User: The target is a tyrosine specific protein phosphatases domain-containing protein from Pseudomonadota.

Target sequence: MSISKVYFASRELAESLIGKPSIAVISITDPGTPEANLHANFEHVLRLAFYDAMPADEYLPAPMPGLFDYRMARQIATFVQDLHNSPNVVSMVVHCEYGVSRSAAVALFVEAYSGAPLISREFTGEANQWVVDQLSQLRPELDIDIPPANAAPERRATPRPT

Starting minibinder: MYEIYFRRLRNASSFEEVKEILRELLDKIGKSKEFREARAFIELILESINTTDEDYSIYKDELDHYFTVLENLMN

Predicted starting complex, target first:
């Protein structure tokens, strides 16, 4: 009930938002880089640092510095659960650097958990699959689906020689 | 090409007029990948308008900031 809409965004767009109690932010940055310069009046901010990456061996994944892990998945789930159970209505904004892969993956989780509409859901097809997999393992009852990638017609295709 | 919408937005005198212009802009830009963030941001502005308890005359400074951000997203 409490989370009413879900957005995913670039860092640049998130940094331009005026902070309000009615907007919660999950802020995703690269490890070792400055935190996003978010407006001071956001009351609900979760900050995470992980790469847009997959484990080197998908069959035997090992911990790597900066790889999304189960601890971060639990942080996300706890943050989202606490907000959704609170009496206040909030919009959830999830951002990463480009607003394409990491933020889309987390936003799909927030949509699945809360039932709130995910704005621009049709453009989440490049969501980081490893992040979705970890969130799915944490909450296996949620059916988190990455939609097919949206093929842009302006993308140039070079014919392959035969 | 979108500058007429931003002139109308900055000259708007009420929340209802701003919402009408933003809905017209949503229809104009459609659902292209190029304007994904602009469309999402318009939805966020519309929600902000619907949840504020401030008078338009006070809130307009915040809206003018958001119109500048939106205009830059569309360039």
């Amino acid at each position: 009930m409490s989370i009413s809409k879900v957005y995913f965004a670039s860092r640049e767009l998130a940094e331009s938002l005026i902070g309000k109690p009615s907007i919660a932010v999950i802020s995703i940055t690269d490890p070792g880089t400055p935190e996003a310069n978010l407006h001071a009046n956001f009351e609900h901010v979760l900050r995470l640092a992980f790469y847009d990456a997959m484990p080197a061996d998908e069959y035997l994944p090992a911990p790597m510095p900066g790889l999304f892990d189960y601890r971060m998945a639990r942080q996300i789930a706890t943050f989202v659960q606490d907000l959704h159970n609170s009496p206040n209505v909030v919009s959830m904004v999830v951002h990463c650097e480009y607003g394409v892969s990491r933020s889309a993956a987390v936003a799909l989780f927030v949509e699945a958990y809360s039932g709130a509409p995910l704005i621009s859901r049709e453009f989440t097809g490049e969501a980081n699959q490893w992040v979705v997999d970890q969130l799915s393992q944490l909450r296996p009852e949620l059916d988190i689906d990455i939609p097919p990638a949206n093929a842009a017609p302006e993308r140039r295709a070079t014919p392959r020689p035969t | 090409m979108y500058e007429i919408y931003f002139r109308r937005l900055r000259n708007a005198s009420s929340f209802e007029e701003v919402k009408e212009i933003l809905r017209e802009l949503l229809d104009k830009i459609g659902k292209s990948k190029e304007f994904r963030e602009a469309r999402a941001f318009i939805e966020l502005i519309l929600e902000s308008i619907n949840t504020t308890d401030e008078d338009y005359s006070i809130y307009k400074d915040e809206l003018d900031h958001y119109f500048t951000v939106l205009e830059n997203l569309m360039n």

Model: Every structure and binding effect discussed here is computed, not measured.

User: The first design makes the binder swaps K33L, E43W, E47Q and E62N. K33 touches target F123 and pairs with E126, while E43 rests on target I119. E47 hydrogen-bonds to target S4, Y7 and S91, and E62 pairs with target K20. Can I order this without worrying about losing binding?

Model: No, binding is predicted to drop, so the starting design remains the reference. W43 spreads over target K5, Y7 and I119, but the salt bridges to E126 and K20 and the bond to S4 disappear. Those losses may outweigh the gains, though no single swap can be blamed.

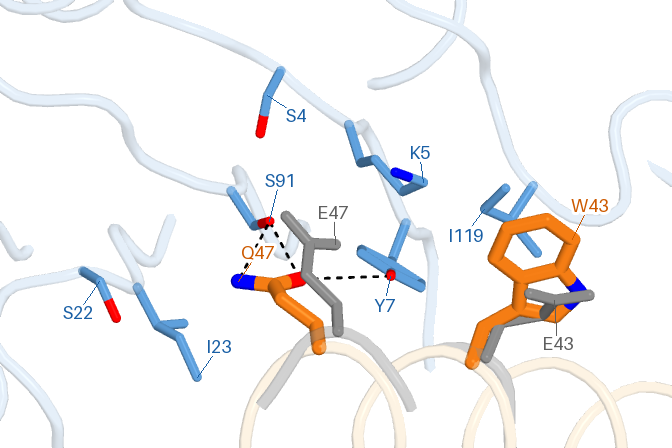
E47Q and E43W near target K5, Y7, S91 and I119, with old side chains gray, new ones orange and target residues blue. In every panel, a dashed line is a polar contact in that particular model; the text follows the consensus of the predictions, so the two can differ.

User: Binder E37, in helix 3, hydrogen-bonds to the backbone and side chain of target S10 and touches L13. Is E37F a stronger or weaker binder than the reference?

Model: A far weaker one, by prediction. F37 leans on target G99 without bonding to S10, and binder R36 loses its hold on target F8. The site probably needs a hydrogen-bond acceptor, which phenylalanine lacks.

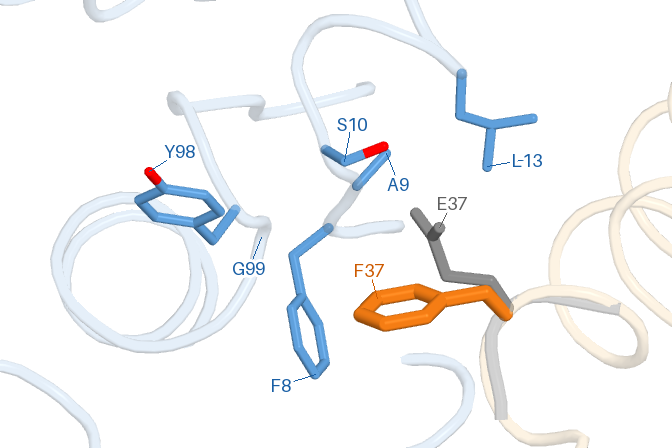
E37F beside target F8, S10, L13 and G99.

User: Next come E37K, A40M, S48H and Y66K. E37 bonds to target S10, A40 grazes target Y7, I119 and S120, S48 brushes target K20, and Y66 bonds to the backbone of target I18. Is affinity likely to rise or fall?

Model: It is predicted to fall sharply. The binder cannot be placed reliably, so there are no contacts to explain why. Charge reversal at binder position 37 is a plausible but unisolated cause.

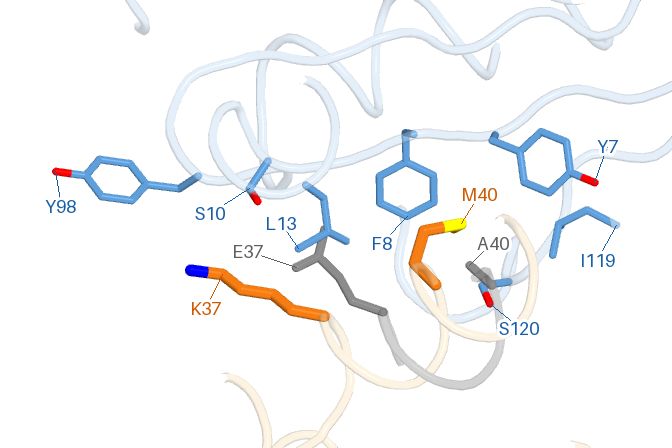
A40M and E37K near target Y7, S10, L13 and I119.

User: Take A40V alone, at that lightly touching helix 3 position. It would impair recognition of the target. True?

Model: Not true; predicted recognition improves, and this becomes the reference. V40 settles against target Y7 and L13, probably filling hydrophobic space that alanine leaves open. Nearby, binder E43 gains a salt bridge to target K5, and binder L44 reaches target V93.

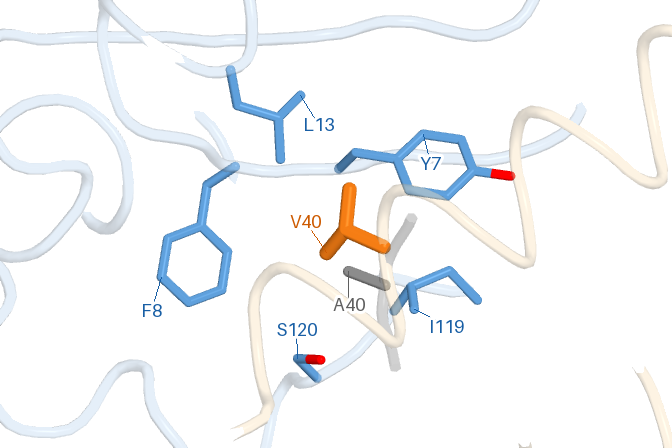
A40V among target Y7, L13, I119 and S120.

User: E37D shortens the binder side chain that holds target S10 and touches L13. Can I order it without losing binding?

Model: No, expect a large drop. D37 still bonds to the side chain of target S10 but misses its backbone, and binder E43 and E47 lose their salt bridges to target K5. The charge is unchanged, so reach appears to matter.

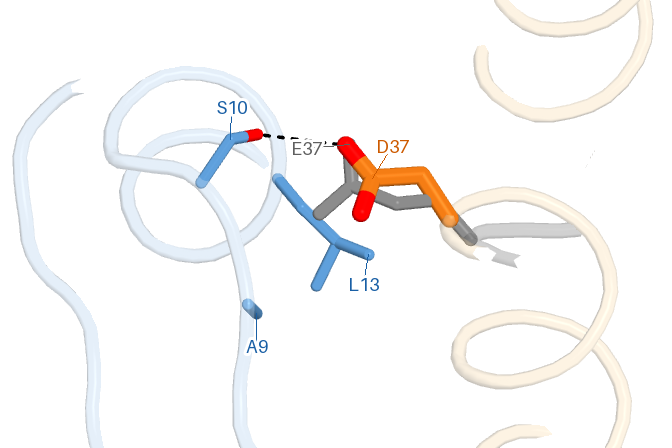
E37D beside target A9, S10 and L13.

User: Binder K31, in a loop, only skims target E122 and F123. Which describes K31N better, stronger or weaker?

Model: Neither; modelled binding is about equal, and the reference stays. N31 gains a hydrogen bond to target E122, but a bond at the rim may merely replace one with water.

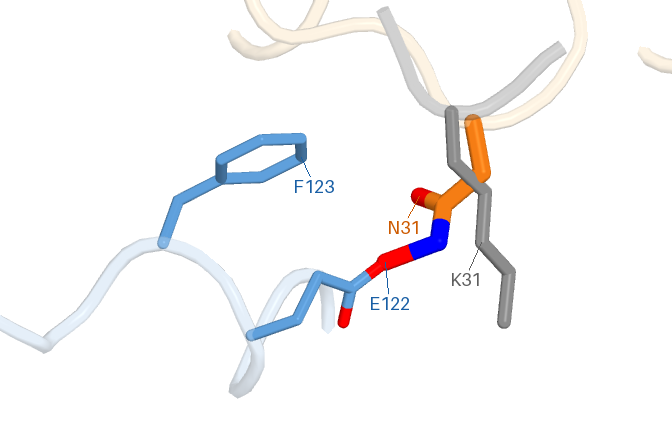
K31N beside target E122 and F123.

User: Binder E47, in helix 3, now pairs with target K5 and hydrogen-bonds to Y7 and S91. Assess whether E47R gains or loses affinity.

Model: It is expected to lose affinity. R47 bonds to target S4 and S91 but gives up K5 and Y7. An acid probably suits this spot because the target's lysine is so close.

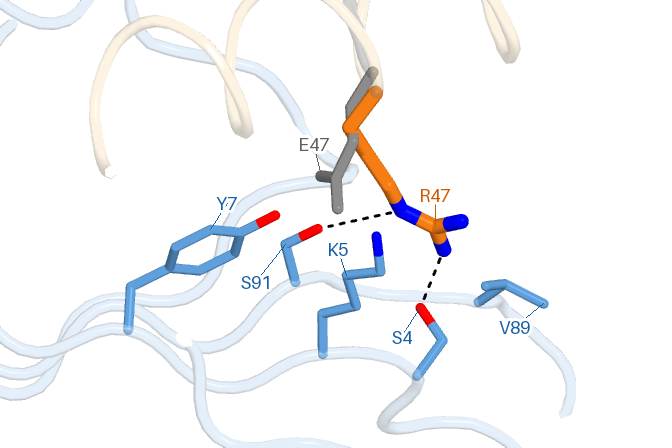
E47R near target S4, K5, Y7 and S91.

User: Binder R36, in helix 3, bonds to the backbones of target F8 and G99 and lies against F8, S120 and F123. R36K would impair recognition. True?

Model: Not true; predicted recognition stays steady, and the reference keeps R36. K36 loses the bond to target G99 but preserves the packing and the bond to F8. A long, positive hydrogen-bond donor seems sufficient here.

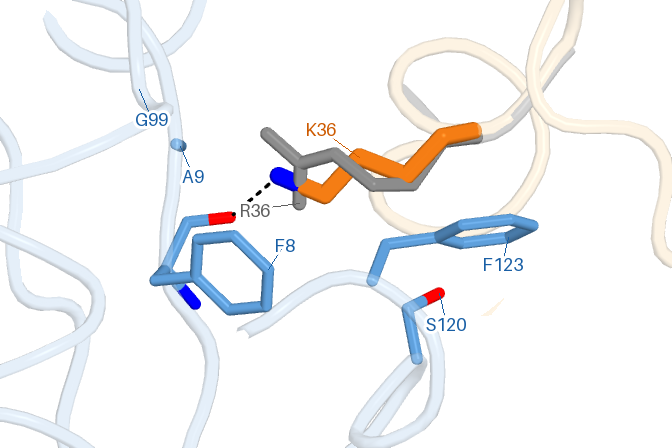
R36K among target F8, G99, S120 and F123.

User: Now I4K, K28L, E34K and E43L. Binder I4 in helix 1, K28 in helix 2 and E34 in a loop make no lasting target contact, while E43 pairs with target K5 and touches Y7. Can I order this without sacrificing binding?

Model: Yes, binding is predicted to improve, and all four swaps join A40V in the reference. L43 trades the salt bridge for packing against target Y7 and I119, while the other new residues still make no lasting contact. A better hydrophobic fit is plausible, but the swaps come together, so none can take the credit.

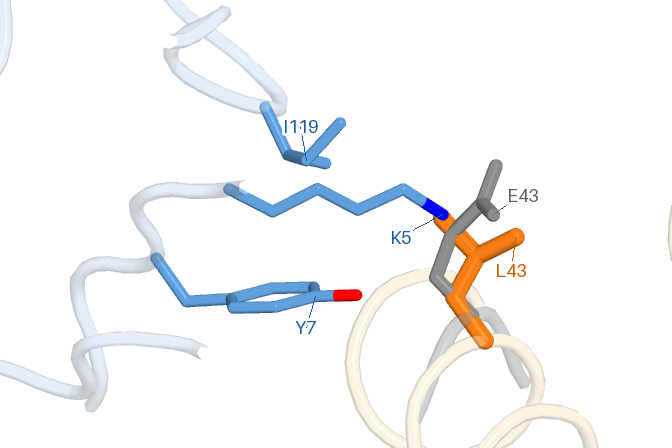
E43L near target K5, Y7 and I119.

User: R36F replaces the binder arginine that bonds to the backbones of target F8 and G99. Stronger or weaker than the reference?

Model: Far weaker in the prediction. F36 still lies against target F8, S120 and F123, but makes no backbone bonds. Since lysine is tolerated, the missing ingredient is probably a donor group, a positive charge or both.

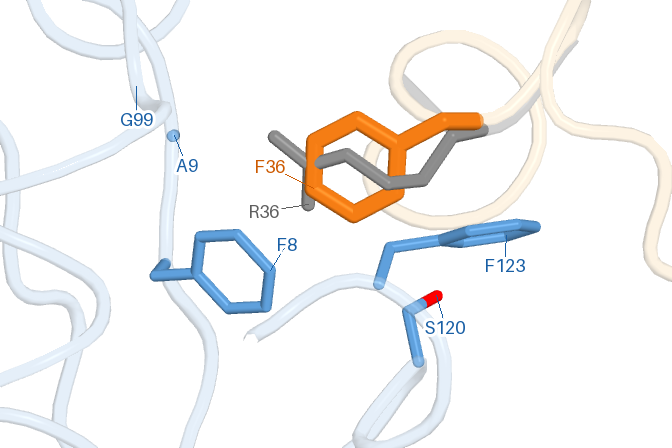
R36F among target F8, G99, S120 and F123.

User: Binder Y66, in helix 4, rests on target I18. Is Y66H likely to gain or lose affinity?

Model: Likely neither; computed affinity holds, and the reference keeps Y66. H66 still covers target I18, although binder H65 loses its bond to the backbone of target S16. Either ring seems adequate.

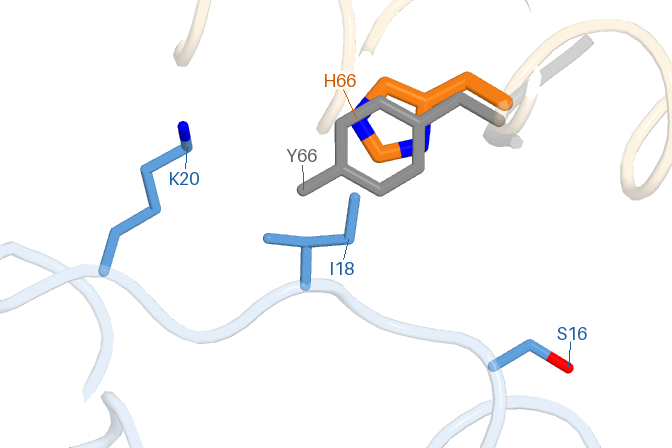
Y66H near target S16, I18 and K20.

User: E37V replaces the binder glutamate bonded to target S10 with a small branched side chain. That would impair recognition. True?

Model: True, predicted recognition suffers badly. V37 only grazes target L13 and makes no bonds to S10. Like the other swaps here, it suggests a need for both glutamate's length and its carboxylate.

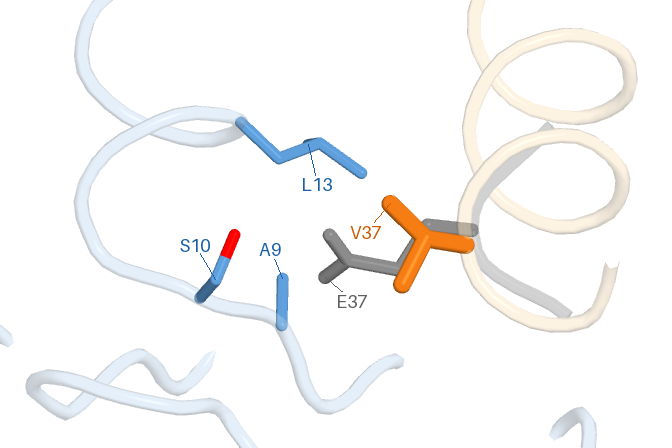
E37V beside target A9, S10 and L13.

User: Binder E62, in helix 4, touches target I18 and pairs with K20. Can I order E62T without worrying about binding?

Model: Yes, binding is expected to hold steady, though the reference keeps E62. T62 stays against target I18 and loses the salt bridge. New hydrogen bonds to target K20 from binder T51 and the backbone of binder S48 may compensate.

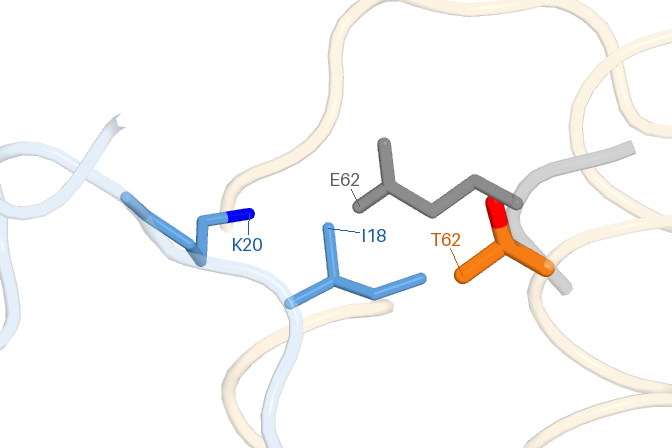
E62T beside target I18 and K20.

User: Consider K33L, R36K, L43V and E62K. K33 touches target F123, R36 bonds to target F8 and G99, L43 covers target Y7 and I119, and E62 pairs with target K20. Is this design stronger or weaker?

Model: Weaker, by prediction. The swapped residues keep their packing partners, but the bond to target G99 and the bridge to K20 go, and binder E47 loses its bridge to target K5. K62 may also repel target K20. Losses tolerated separately may add up, though no swap is isolated as the cause.

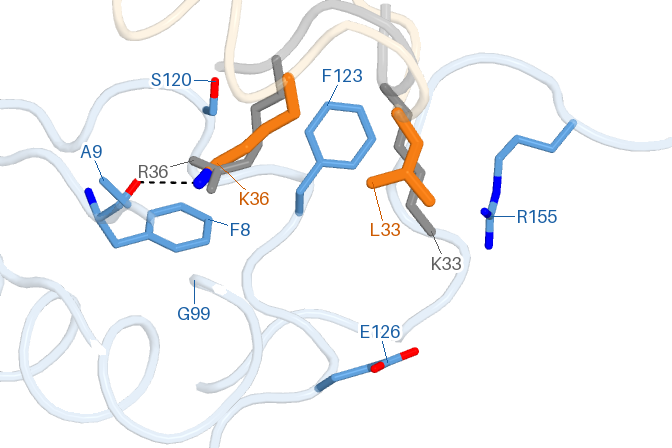
R36K and K33L near target F8, G99, F123 and E126.

User: Binder L44, in helix 3, nestles against target Y7, L17 and V93. Assess whether L44Y gains or loses affinity.

Model: Probably neither; modelled affinity is about the same, so L44 stays. Y44 keeps those partners, reaches target I23 and bonds to the backbone of I18. However, binder E37, L43 and E47 each lose some packing, so making room for the ring may cancel its benefit.

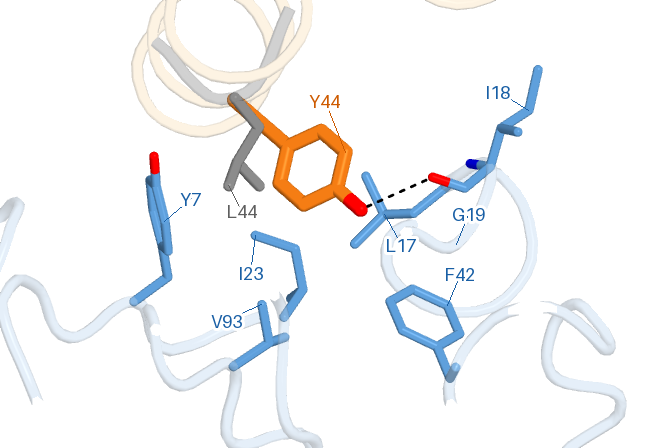
L44Y among target Y7, L17, I18, I23 and V93.

User: K31M changes the binder loop lysine that skims target E122 and F123. It would impair recognition. True?

Model: Not true; predicted recognition holds, and the reference is unchanged. M31 touches the same residues just as lightly, suggesting that this position contributes little.

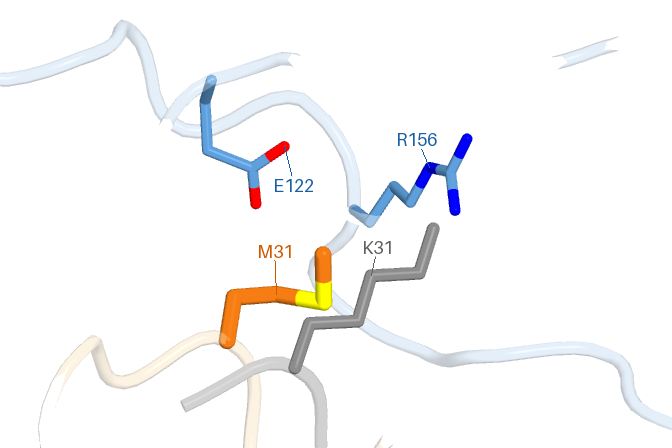
K31M near target E122 and R156.

User: Which design comes out best overall?

Model: The one carrying I4K, K28L, E34K, A40V and E43L. It is predicted to bind far better than the start, with a confidently modelled interface.

Final sequence: MYEKYFRRLRNASSFEEVKEILRELLDLIGKSKKFREARVFILLILESINTTDEDYSIYKDELDHYFTVLENLMN

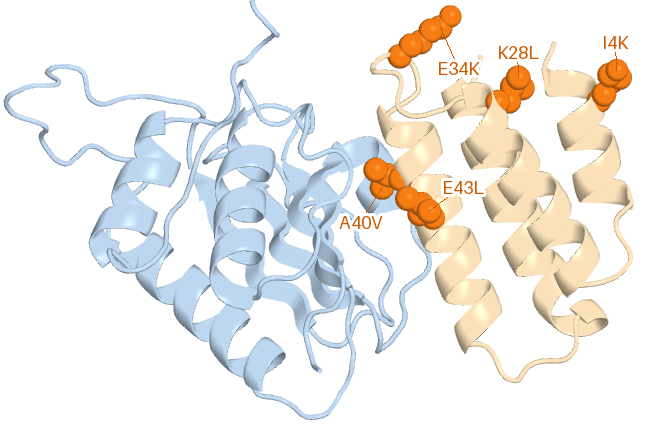
The final complex, with the target pale blue, the binder pale orange and side chains that differ from the start as orange spheres.

User: What does this target want from a binder?

Model: The predictions favor a helix 3 that combines precise polar anchors with hydrophobic packing. Binder position 37 wants glutamate, reaching both the backbone and side chain of target S10. Position 36 wants arginine or lysine, bonding to the backbone of target F8. Position 47 does best with glutamate, facing target K5, Y7 and S91.

Between those anchors, binder V40, F41, L43 and L44 cover target Y7, L13, L17, V93 and I119. Valine at 40 is the only improvement shown alone, while leucine at 43 has support only as part of a group. Helix 4 lies along target S16, I18 and K20 and seems more forgiving, accepting T62 or H66. The binder also tolerates Y44, N31 or M31 without gain.

The predictions argue against shortening or replacing binder E37, putting phenylalanine at 36, reversing the charge at 47, or giving up several polar contacts at once.